# Mutating an antibody Fv against an archaeal ACT domain protein

The surface this antibody covers is mostly β-sheet, with glutamates scattered among hydrophobic side chains and a few lysines along the margins. It belongs to an ACT domain-containing protein from Euryarchaeota.

Target sequence: MKKYSIVRLKENKIEFPEDVFEALELEKCEYILIETDPDEKEAVISPLAAKGSDLVEINLILKNIPGASAKVDLFLGENLINILYEEGEMIDDDKSTNVRLVDISKSKLTVEDIKKHLKDLDVIEEFEVLKI

Starting Fv: VH: DVQLQESGPSLVKPSQTLSLTCSVTGDSIRKLLMSWIRKFPGNRLEYMGYVRFTGSTAYNPSLKSRISITRDTSKNQYYLDLNSVTTEDTATYYCANLFRGYWGQGTLVTVSA VL: DIVLTQSPATLSVTPGNSVSLSCRASQSVDDSLHWYQQKSHESPRLLIKAASTLHSGIPSRFSGSGSGTDFTLSINSVETEDFGMYFCQQRYTVPLTFGGGTKLEIK

In silico complex, binder last:
Amino acid sequence: MKKYSIVRLKENKIEFPEDVFEALELEKCEYILIETDPDEKEAVISPLAAKGSDLVEINLILKNIPGASAKVDLFLGENLINILYEEGEMIDDDKSTNVRLVDISKSKLTVEDIKKHLKDLDVIEEFEVLKI
Amino acid sequence: DVQLQESGPSLVKPSQTLSLTCSVTGDSIRKLLMSWIRKFPGNRLEYMGYVRFTGSTAYNPSLKSRISITRDTSKNQYYLDLNSVTTEDTATYYCANLFRGYWGQGTLVTVSA
Amino acid sequence: DIVLTQSPATLSVTPGNSVSLSCRASQSVDDSLHWYQQKSHESPRLLIKAASTLHSGIPSRFSGSGSGTDFTLSINSVETEDFGMYFCQQRYTVPLTFGGGTKLEIK
Repeated sequence: MKKYSIVRLKENKIEFPEDVFEALELEKCEYILIETDPDEKEAVISPLAAKGSDLVEINLILKNIPGASAKVDLFLGENLINILYEEGEMIDDDKSTNVRLVDISKSKLTVEDIKKHLKDLDVIEEFEVLKI
Repeated sequence: DVQLQESGPSLVKPSQTLSLTCSVTGDSIRKLLMSWIRKFPGNRLEYMGYVRFTGSTAYNPSLKSRISITRDTSKNQYYLDLNSVTTEDTATYYCANLFRGYWGQGTLVTVSA
Repeated sequence: DIVLTQSPATLSVTPGNSVSLSCRASQSVDDSLHWYQQKSHESPRLLIKAASTLHSGIPSRFSGSGSGTDFTLSINSVETEDFGMYFCQQRYTVPLTFGGGTKLEIK
């Protein structure tokens, strides 16, 4: 059942009403995701990651061939790297842009280890890795 | 070779929006992670934000939602808008790809009445 | 935010001598620490990536070391072209931050 709240906007800030804070279980959350659709003038807010998460952003240019994304995701999964959010866009017939927002807190790999492995994946044309 | 060139007004009045363009030659901006960085008087450097390969952005929270970074892939350009400027926003503004070490020449923007 | 503290603020050296510049982070940044040179009226130039990797086109007299919180940029046999500002930068976590810089000047 959907519920609603009315919150007075003060500058560019809102405070979560207590029932929203509880419903989304934000007490144990360190990060939230805000997905904005400017054309529809709406946003979705969801819990992203608990306290203790170790967030890394992986930016990719992938070859537009079957299984390219799957090879990346297999590497991540095999190393206990949890994908929290992803986005992608085709840029031409041959390539796509991709982002993976991941949690590496349970992985034995460092950011540098991740870079080394990504460098060996032939489906990746370019990548950059940034810890959040 | 990739080259980055900032352009825009050198003088902006308080409360207005500072708008800059970064023009890129030598490669497609679809392949570049681009950042805006500013250098204040006194040599302090501040990271402002970046544009991902997908075109989505991440901003330094210190800018309090005053910042907008956009791009036009057909013109191979990045844009910076900083609204509600004060004299504290006087700085030299750079566009840069920090990962590959490409920087524009920088453009000094003075905020003054 | 991760604070990067560079020391000394100014370092005077005679060309031909060697120097070391320090950057200390307020918390561990693993090896995600980078070094830049900025000469008067120029844009920053990337020297060292990931604490110790020499960037393409940078003379081998530059080297970097360290991990965690303590990092060093070394210049073996300083040349007259090396004078200017040196900045460290961390890319371990957002927001990315820079050190306050070290000015290398002729003695």

Residues are numbered sequentially along each chain, without an antibody numbering scheme. All structures and effects on binding are computed, not measured. Each mutant is made from, and compared with, the parent sequence, meaning the best design so far.

## Heavy-chain Arg30Thr and Phe53Gly

Heavy-chain Arg30, in CDR-H1, rests on target Ile91. Phe53, in CDR-H2, lies across a patch that includes target Asn59, Ile61, Thr97 and Glu128. The mutant comes out ahead in the prediction and becomes the parent sequence.

Thr30 still meets Ile91, while Gly53 only grazes the target. Framework residue Arg71 of the heavy chain gains a salt bridge to target Glu89. Removing the ring may let this region settle differently, though either mutation could be responsible.

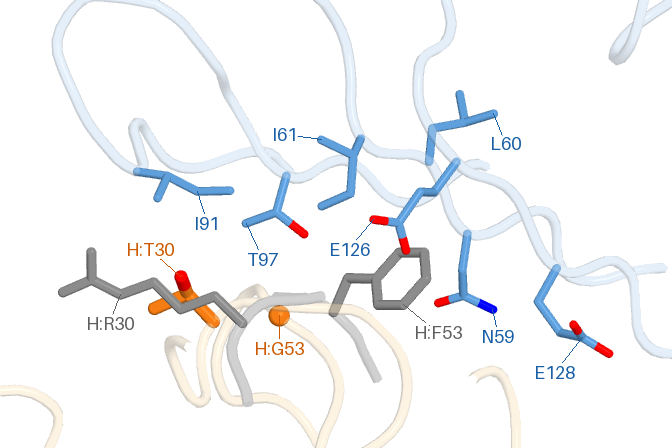
Heavy-chain Arg30Thr and Phe53Gly near target Asn59, Ile61, Ile91 and Thr97, with old side chains gray, new ones orange and target residues blue. Here and below, any dashes link polar atoms that lie close in one sampled model; a bond that most other predictions lack is treated as absent in the text.

## Heavy-chain Gly53Phe and light-chain Val94Thr

Heavy-chain Gly53 skims target Glu89 and Thr97. Light-chain Val94, in CDR-L3, packs against target Leu130 and Ile132 and makes a backbone hydrogen bond with Lys131. Together the mutations are expected to reduce affinity.

The restored ring covers Asn59 and Ile61 again, but the Arg71 salt bridge disappears. Thr94 leaves Ile132 and brings a polar group to Leu130. Either change could outweigh the regained packing.

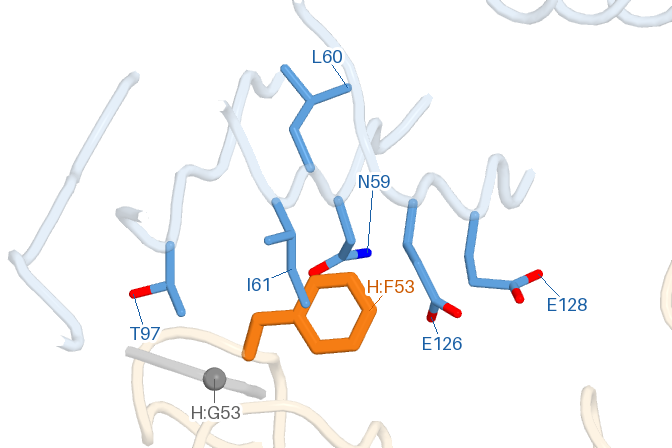
Heavy-chain Gly53Phe beside target Asn59, Leu60, Ile61 and Thr97.

## Heavy-chain Tyr50Arg with light-chain Arg91Ser and Tyr92Asn

Heavy-chain Tyr50 hydrogen-bonds to target Glu57 and touches Leu130. Light-chain Arg91 brushes target residues 128 to 130, and Tyr92 lies against target Lys131, their backbones hydrogen-bonded. This mutant falls far behind in the prediction.

No reliable binding pose emerges, so new contacts cannot be read. Losing both aromatic side chains is a plausible cause.

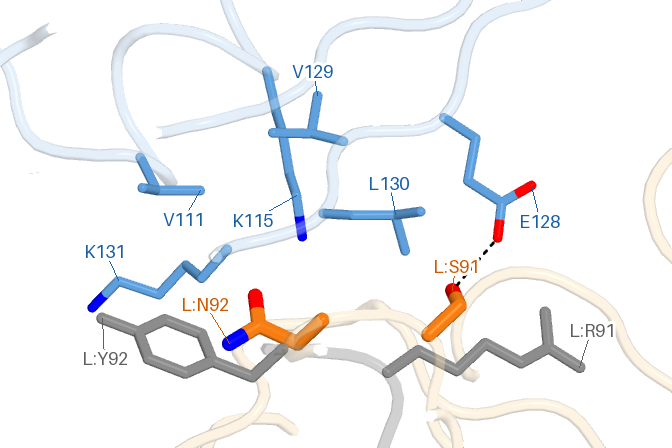
Light-chain Arg91Ser and Tyr92Asn near target Val111, Leu130 and Lys131.

## Heavy-chain Thr30Tyr and light-chain Val94Trp

Aromatic rings replace heavy-chain Thr30, which touches target Ile91, and light-chain Val94, which touches target Leu130 and Ile132. The pair is expected to hurt binding.

Tyr30 reaches no new partner. Trp94 keeps the backbone bond to Lys131 but loses both hydrophobic contacts, suggesting that its ring fits poorly.

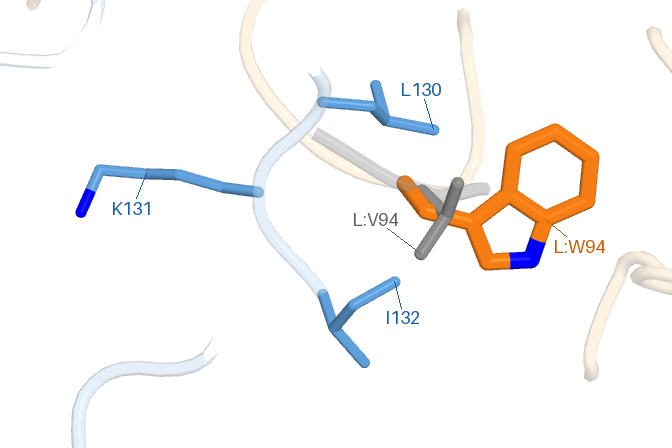
Light-chain Val94Trp beside target Leu130, Lys131 and Ile132.

## Heavy-chain Arg52Tyr and light-chain Arg91Ile

Heavy-chain Arg52 forms a salt bridge with target Glu57 and leans on Val99, whereas light-chain Arg91 meets the target only lightly. Replacing both is expected to reduce affinity sharply.

The complex cannot be modelled with confidence. Tyrosine has no positive charge to offer Glu57, making position 52 the likelier culprit, although Ile91 in the light chain may contribute.

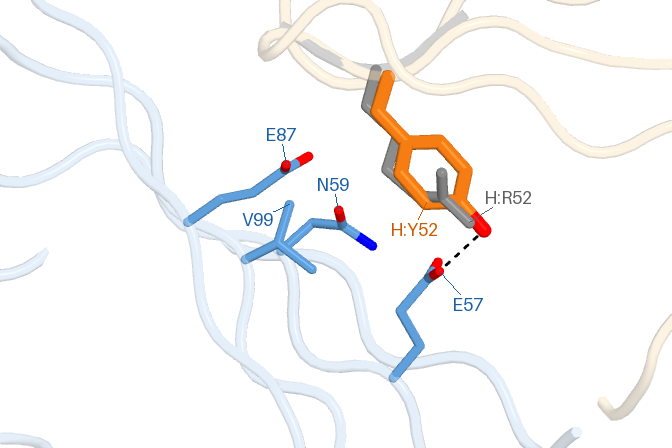
Heavy-chain Arg52Tyr near target Glu57, Asn59, Glu87 and Val99.

## Heavy-chain Arg52Glu and Ser56Asn

These mutations reverse the charge of heavy-chain Arg52, the partner of target Glu57, and enlarge Ser56, which hydrogen-bonds to target Glu87. The prediction puts the mutant far behind.

Neither new residue holds a stable contact. A glutamate among the target's own glutamates is probably repelled, and asparagine may not suit serine's hydrogen-bond geometry.

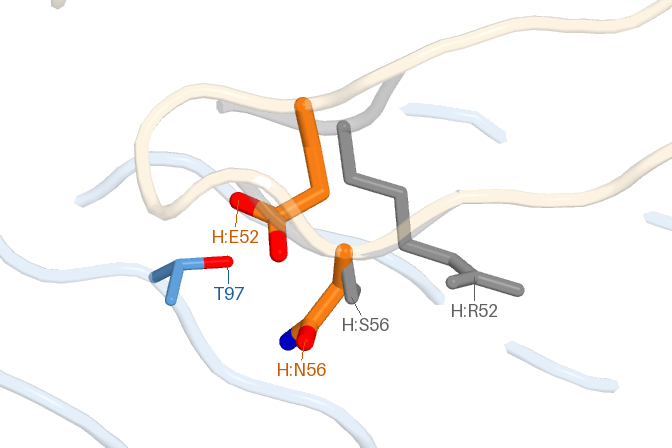
Heavy-chain Arg52Glu and Ser56Asn with target Thr97, the old binder overlaid on the new pose.

## Heavy-chain Ser56Lys and light-chain Thr93Glu

Heavy-chain Ser56 bonds to target Glu87, while light-chain Thr93 packs on target Lys131 and hydrogen-bonds to its backbone. A large loss of affinity is expected for the mutant.

Although each new charge is opposite to that of the old partner, no salt bridge forms. Lys56 just reaches target Tyr85, and Glu93 scarcely touches Lys131. The longer side chains seem to give up short hydrogen bonds for nothing in return.

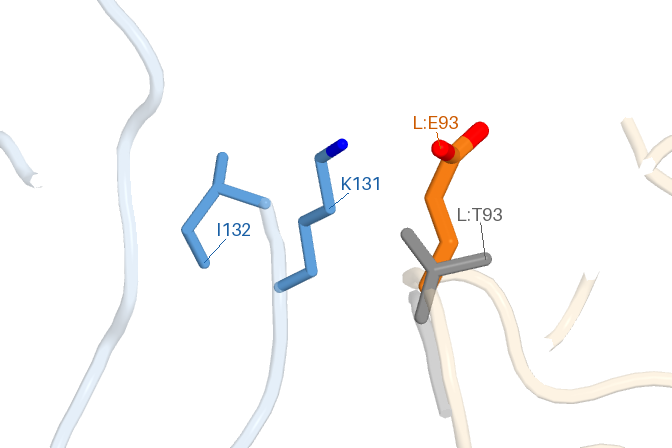
Light-chain Thr93Glu beside target Lys131 and Ile132.

## Heavy-chain Gly53Tyr with light-chain Arg91Ser and Thr93Ser

Heavy-chain Gly53 and light-chain Arg91 make only glancing contacts, and light-chain Thr93 holds the backbone of target Lys131. The mutant comes out level in the prediction, so the parent sequence stays.

Tyr53 packs on target Glu89, Ile91 and Thr97, largely away from the patch phenylalanine covered. Ser91 remains peripheral, and Ser93 touches Lys131 without the hydrogen bond. Gains and losses may cancel, but position 53 can apparently accommodate a ring in this orientation.

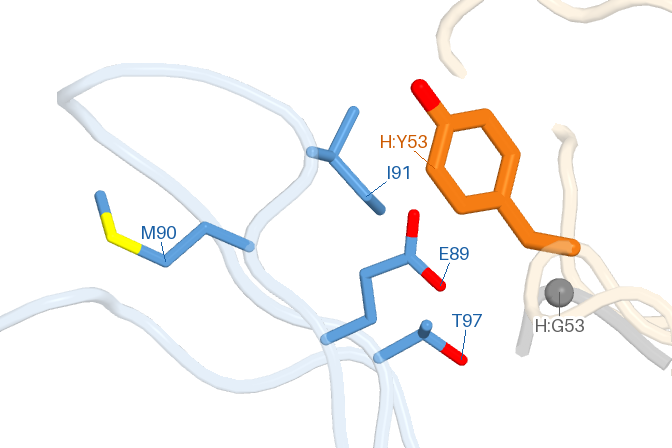
Heavy-chain Gly53Tyr beside target Glu89, Met90, Ile91 and Thr97.

## Heavy-chain Arg100Lys and light-chain Leu96Tyr

Heavy-chain Arg100, in CDR-H3, pairs with target Glu126, and light-chain Leu96 grazes target Leu130. These mutations are expected to reduce affinity.

Lys100 preserves the salt bridge, and Tyr96 is no more engaged than leucine. Elsewhere, light-chain Ser32 and Tyr92 lose hydrogen bonds to target Lys115 and Lys131, respectively, so the cost may be indirect.

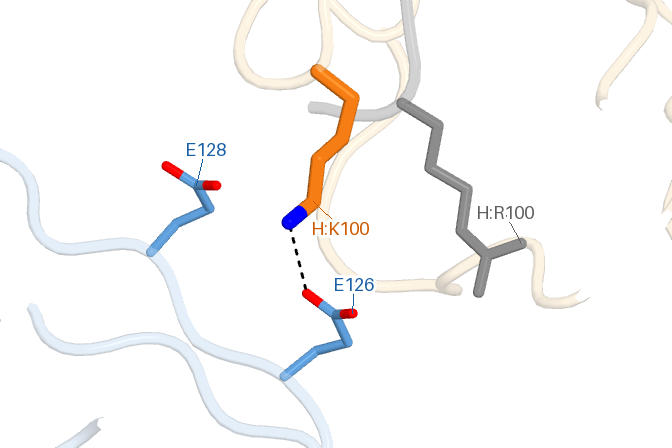
Heavy-chain Arg100Lys near target Glu126 and Glu128.

## Light-chain Tyr92Asp and Leu96Val

Light-chain Tyr92 lies along target Lys131, and Leu96 sits at the fringe of target Leu130. The double mutant comes out behind in the prediction.

Asp92 gains a salt bridge to Lys131, but Val96 loses touch with the target and heavy-chain Tyr50 stops packing on Leu130. An exposed ion pair may be worth less than this lost packing.

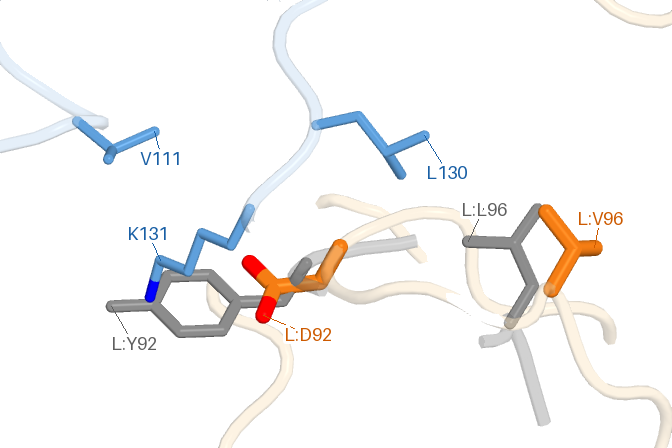
Light-chain Tyr92Asp and Leu96Val near target Val111, Leu130 and Lys131.

## Light-chain Asp30Glu and Tyr92Gln

Light-chain Asp30, in CDR-L1, sits near the like charge of target Glu112, while Tyr92 contacts target Lys131. The mutations are expected to enhance affinity, and both enter the parent sequence.

Glu30 remains near that negative charge but now hydrogen-bonds to target Thr110 and the Glu112 backbone. Gln92 retains the Lys131 contacts and adds packing on target Val111. Both probably benefit from flexible side chains long enough to reach the helix.

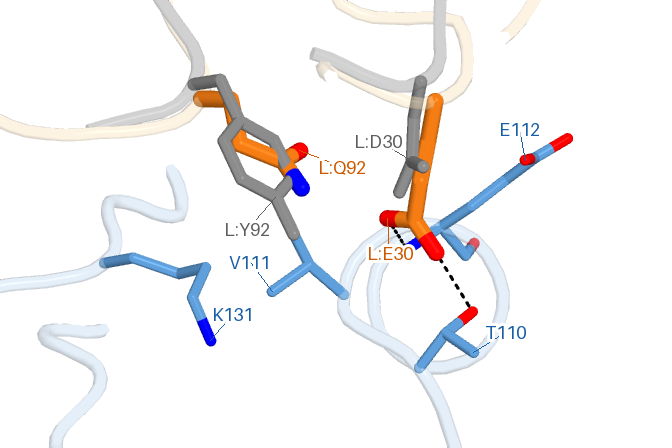
Light-chain Asp30Glu and Tyr92Gln near target Thr110, Val111, Glu112 and Lys131.

## Heavy-chain Leu32Ile and Gly53Thr

Heavy-chain Leu32 spreads over target residues 59 to 61, Glu126 and Phe127, while Gly53 hardly engages the sheet. The prediction places this mutant behind its parent.

Ile32 keeps only faint contacts. Thr53 packs on target Ile61 and hydrogen-bonds to Thr97, yet heavy-chain Arg71 loses target Glu89, as it did with Phe53. That loss, or the poorer packing at position 32, could explain the decline.

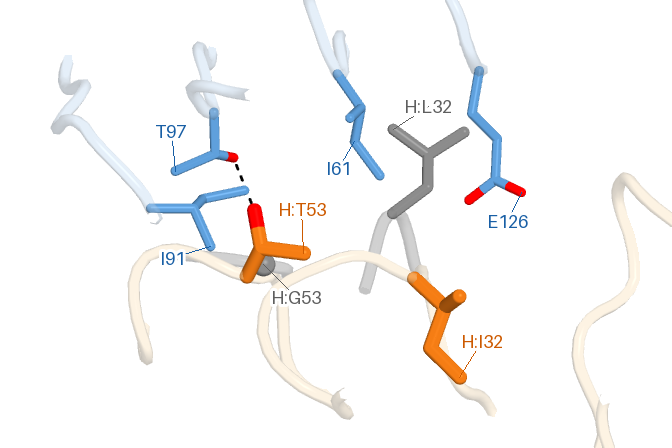
Heavy-chain Leu32Ile and Gly53Thr near target Ile61, Ile91, Thr97 and Glu126, the old binder overlaid on the new pose.

## Light-chain Asp31His

Light-chain Asp31 presses against target Glu112, acid against acid. This single mutation is expected to help binding and is carried forward.

His31 hydrogen-bonds to Glu112 through both side chain and backbone, although light-chain Ser32 loses its bond to target Lys115. The gain belongs to this mutation alone, and most likely comes from exchanging a repelling charge for a hydrogen-bond donor.

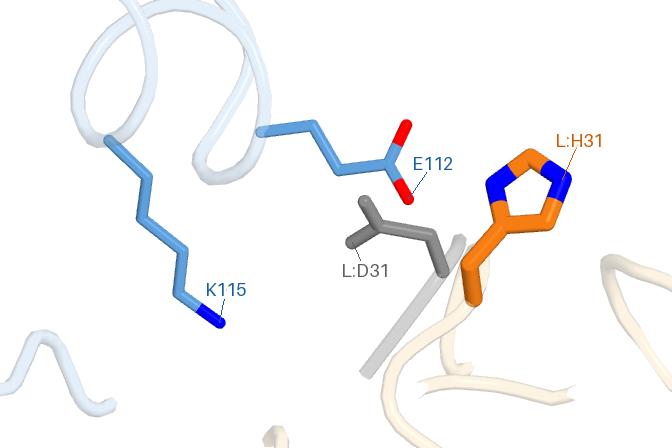
Light-chain Asp31His near target Glu112 and Lys115.

## Light-chain Arg91Tyr, Thr93Ser and Val94Leu

In CDR-L3, Arg91 brushes target Val129 and Leu130, Thr93 packs on target Lys131, and Val94 contacts target Leu130, Lys131 and Ile132. The triple mutant comes out ahead in the prediction and becomes the parent sequence.

Tyr91 and Ser93 touch the target lightly, and Leu94 keeps Leu130 and the backbone bond while releasing Ile132. These contacts do not explain the gain. A small shift in pose might, since heavy-chain Arg100 adds a salt bridge to target Glu128 and light-chain Ser32 regains target Lys115.

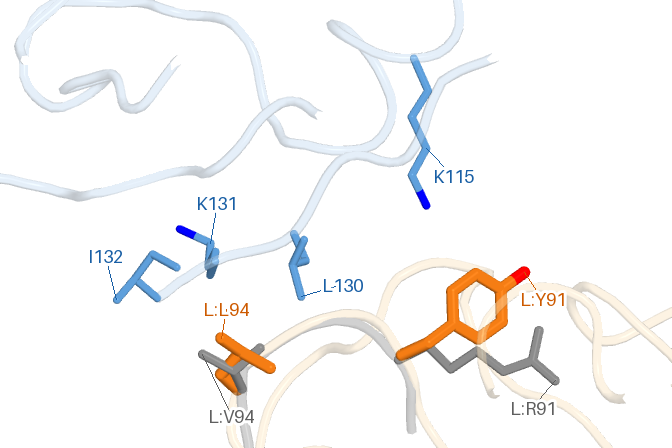
Light-chain Arg91Tyr and Val94Leu near target Lys115, Leu130, Lys131 and Ile132.

## Heavy-chain Leu33Ile and Arg52Val

Heavy-chain Leu33 packs on target Asn59 and Glu128, and Arg52 bridges to target Glu57. Affinity is expected to fall with these mutations.

Ile33 keeps leucine's partners, whereas Val52 is short, uncharged and only grazes Glu57. The missing salt bridge is the probable cause, consistent with the other replacements of Arg52.

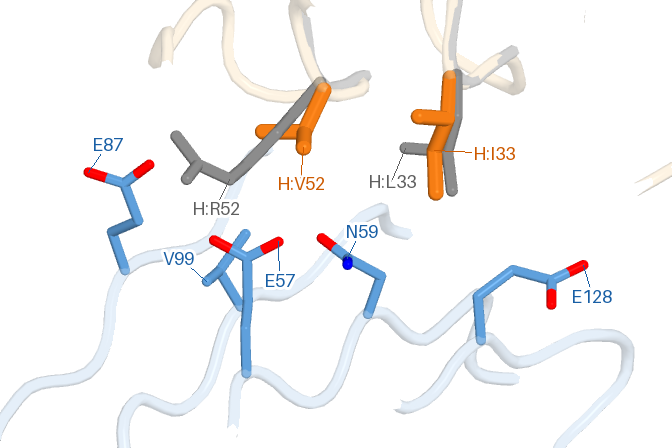
Heavy-chain Leu33Ile and Arg52Val near target Glu57, Asn59, Val99 and Glu128.

## The resulting design

The best design carries heavy-chain Arg30Thr and Phe53Gly with light-chain Asp30Glu, Asp31His, Arg91Tyr, Tyr92Gln, Thr93Ser and Val94Leu. It comes out far ahead of the starting Fv in the prediction, with a confidently modelled interface.

Final Fv: VH: DVQLQESGPSLVKPSQTLSLTCSVTGDSITKLLMSWIRKFPGNRLEYMGYVRGTGSTAYNPSLKSRISITRDTSKNQYYLDLNSVTTEDTATYYCANLFRGYWGQGTLVTVSA VL: DIVLTQSPATLSVTPGNSVSLSCRASQSVEHSLHWYQQKSHESPRLLIKAASTLHSGIPSRFSGSGSGTDFTLSINSVETEDFGMYFCQQYQSLPLTFGGGTKLEIK

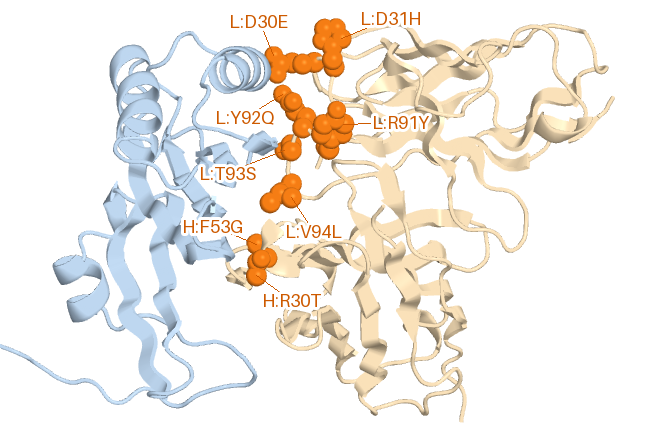
The final complex, with the target pale blue, the binder pale orange and side chains that differ from the start as orange spheres.

## What the target wants from a binder

Over the acidic sheet, the predictions favor heavy-chain arginines: Arg52 for target Glu57, Arg71 for Glu89, and Arg100 for Glu126 and Glu128. Heavy-chain hydroxyl groups complement them, with Tyr50 bonding to target Glu57 and Thr54 and Ser56 to Glu87. Heavy-chain Leu33 and Phe99 supply packing. Glycine suits heavy-chain position 53, and tyrosine appears tolerable there.

At the target's helix, the predictions favor light-chain His31 facing Glu112, with Glu30 and Gln92 reaching Thr110 and Val111. The backbone of CDR-L3 pairs with target Lys131, and light-chain position 94 seems to need valine or leucine against target Leu130.

The predictions argue against an aspartate at light-chain position 31 and, less directly because the mutations came in combination, against replacing heavy-chain Arg52, lengthening heavy-chain Ser56, or putting tryptophan or threonine at light-chain position 94. Acidic residues in CDR-L3 near target Lys131 bring no predicted gain in the combinations tried, even when a salt bridge forms.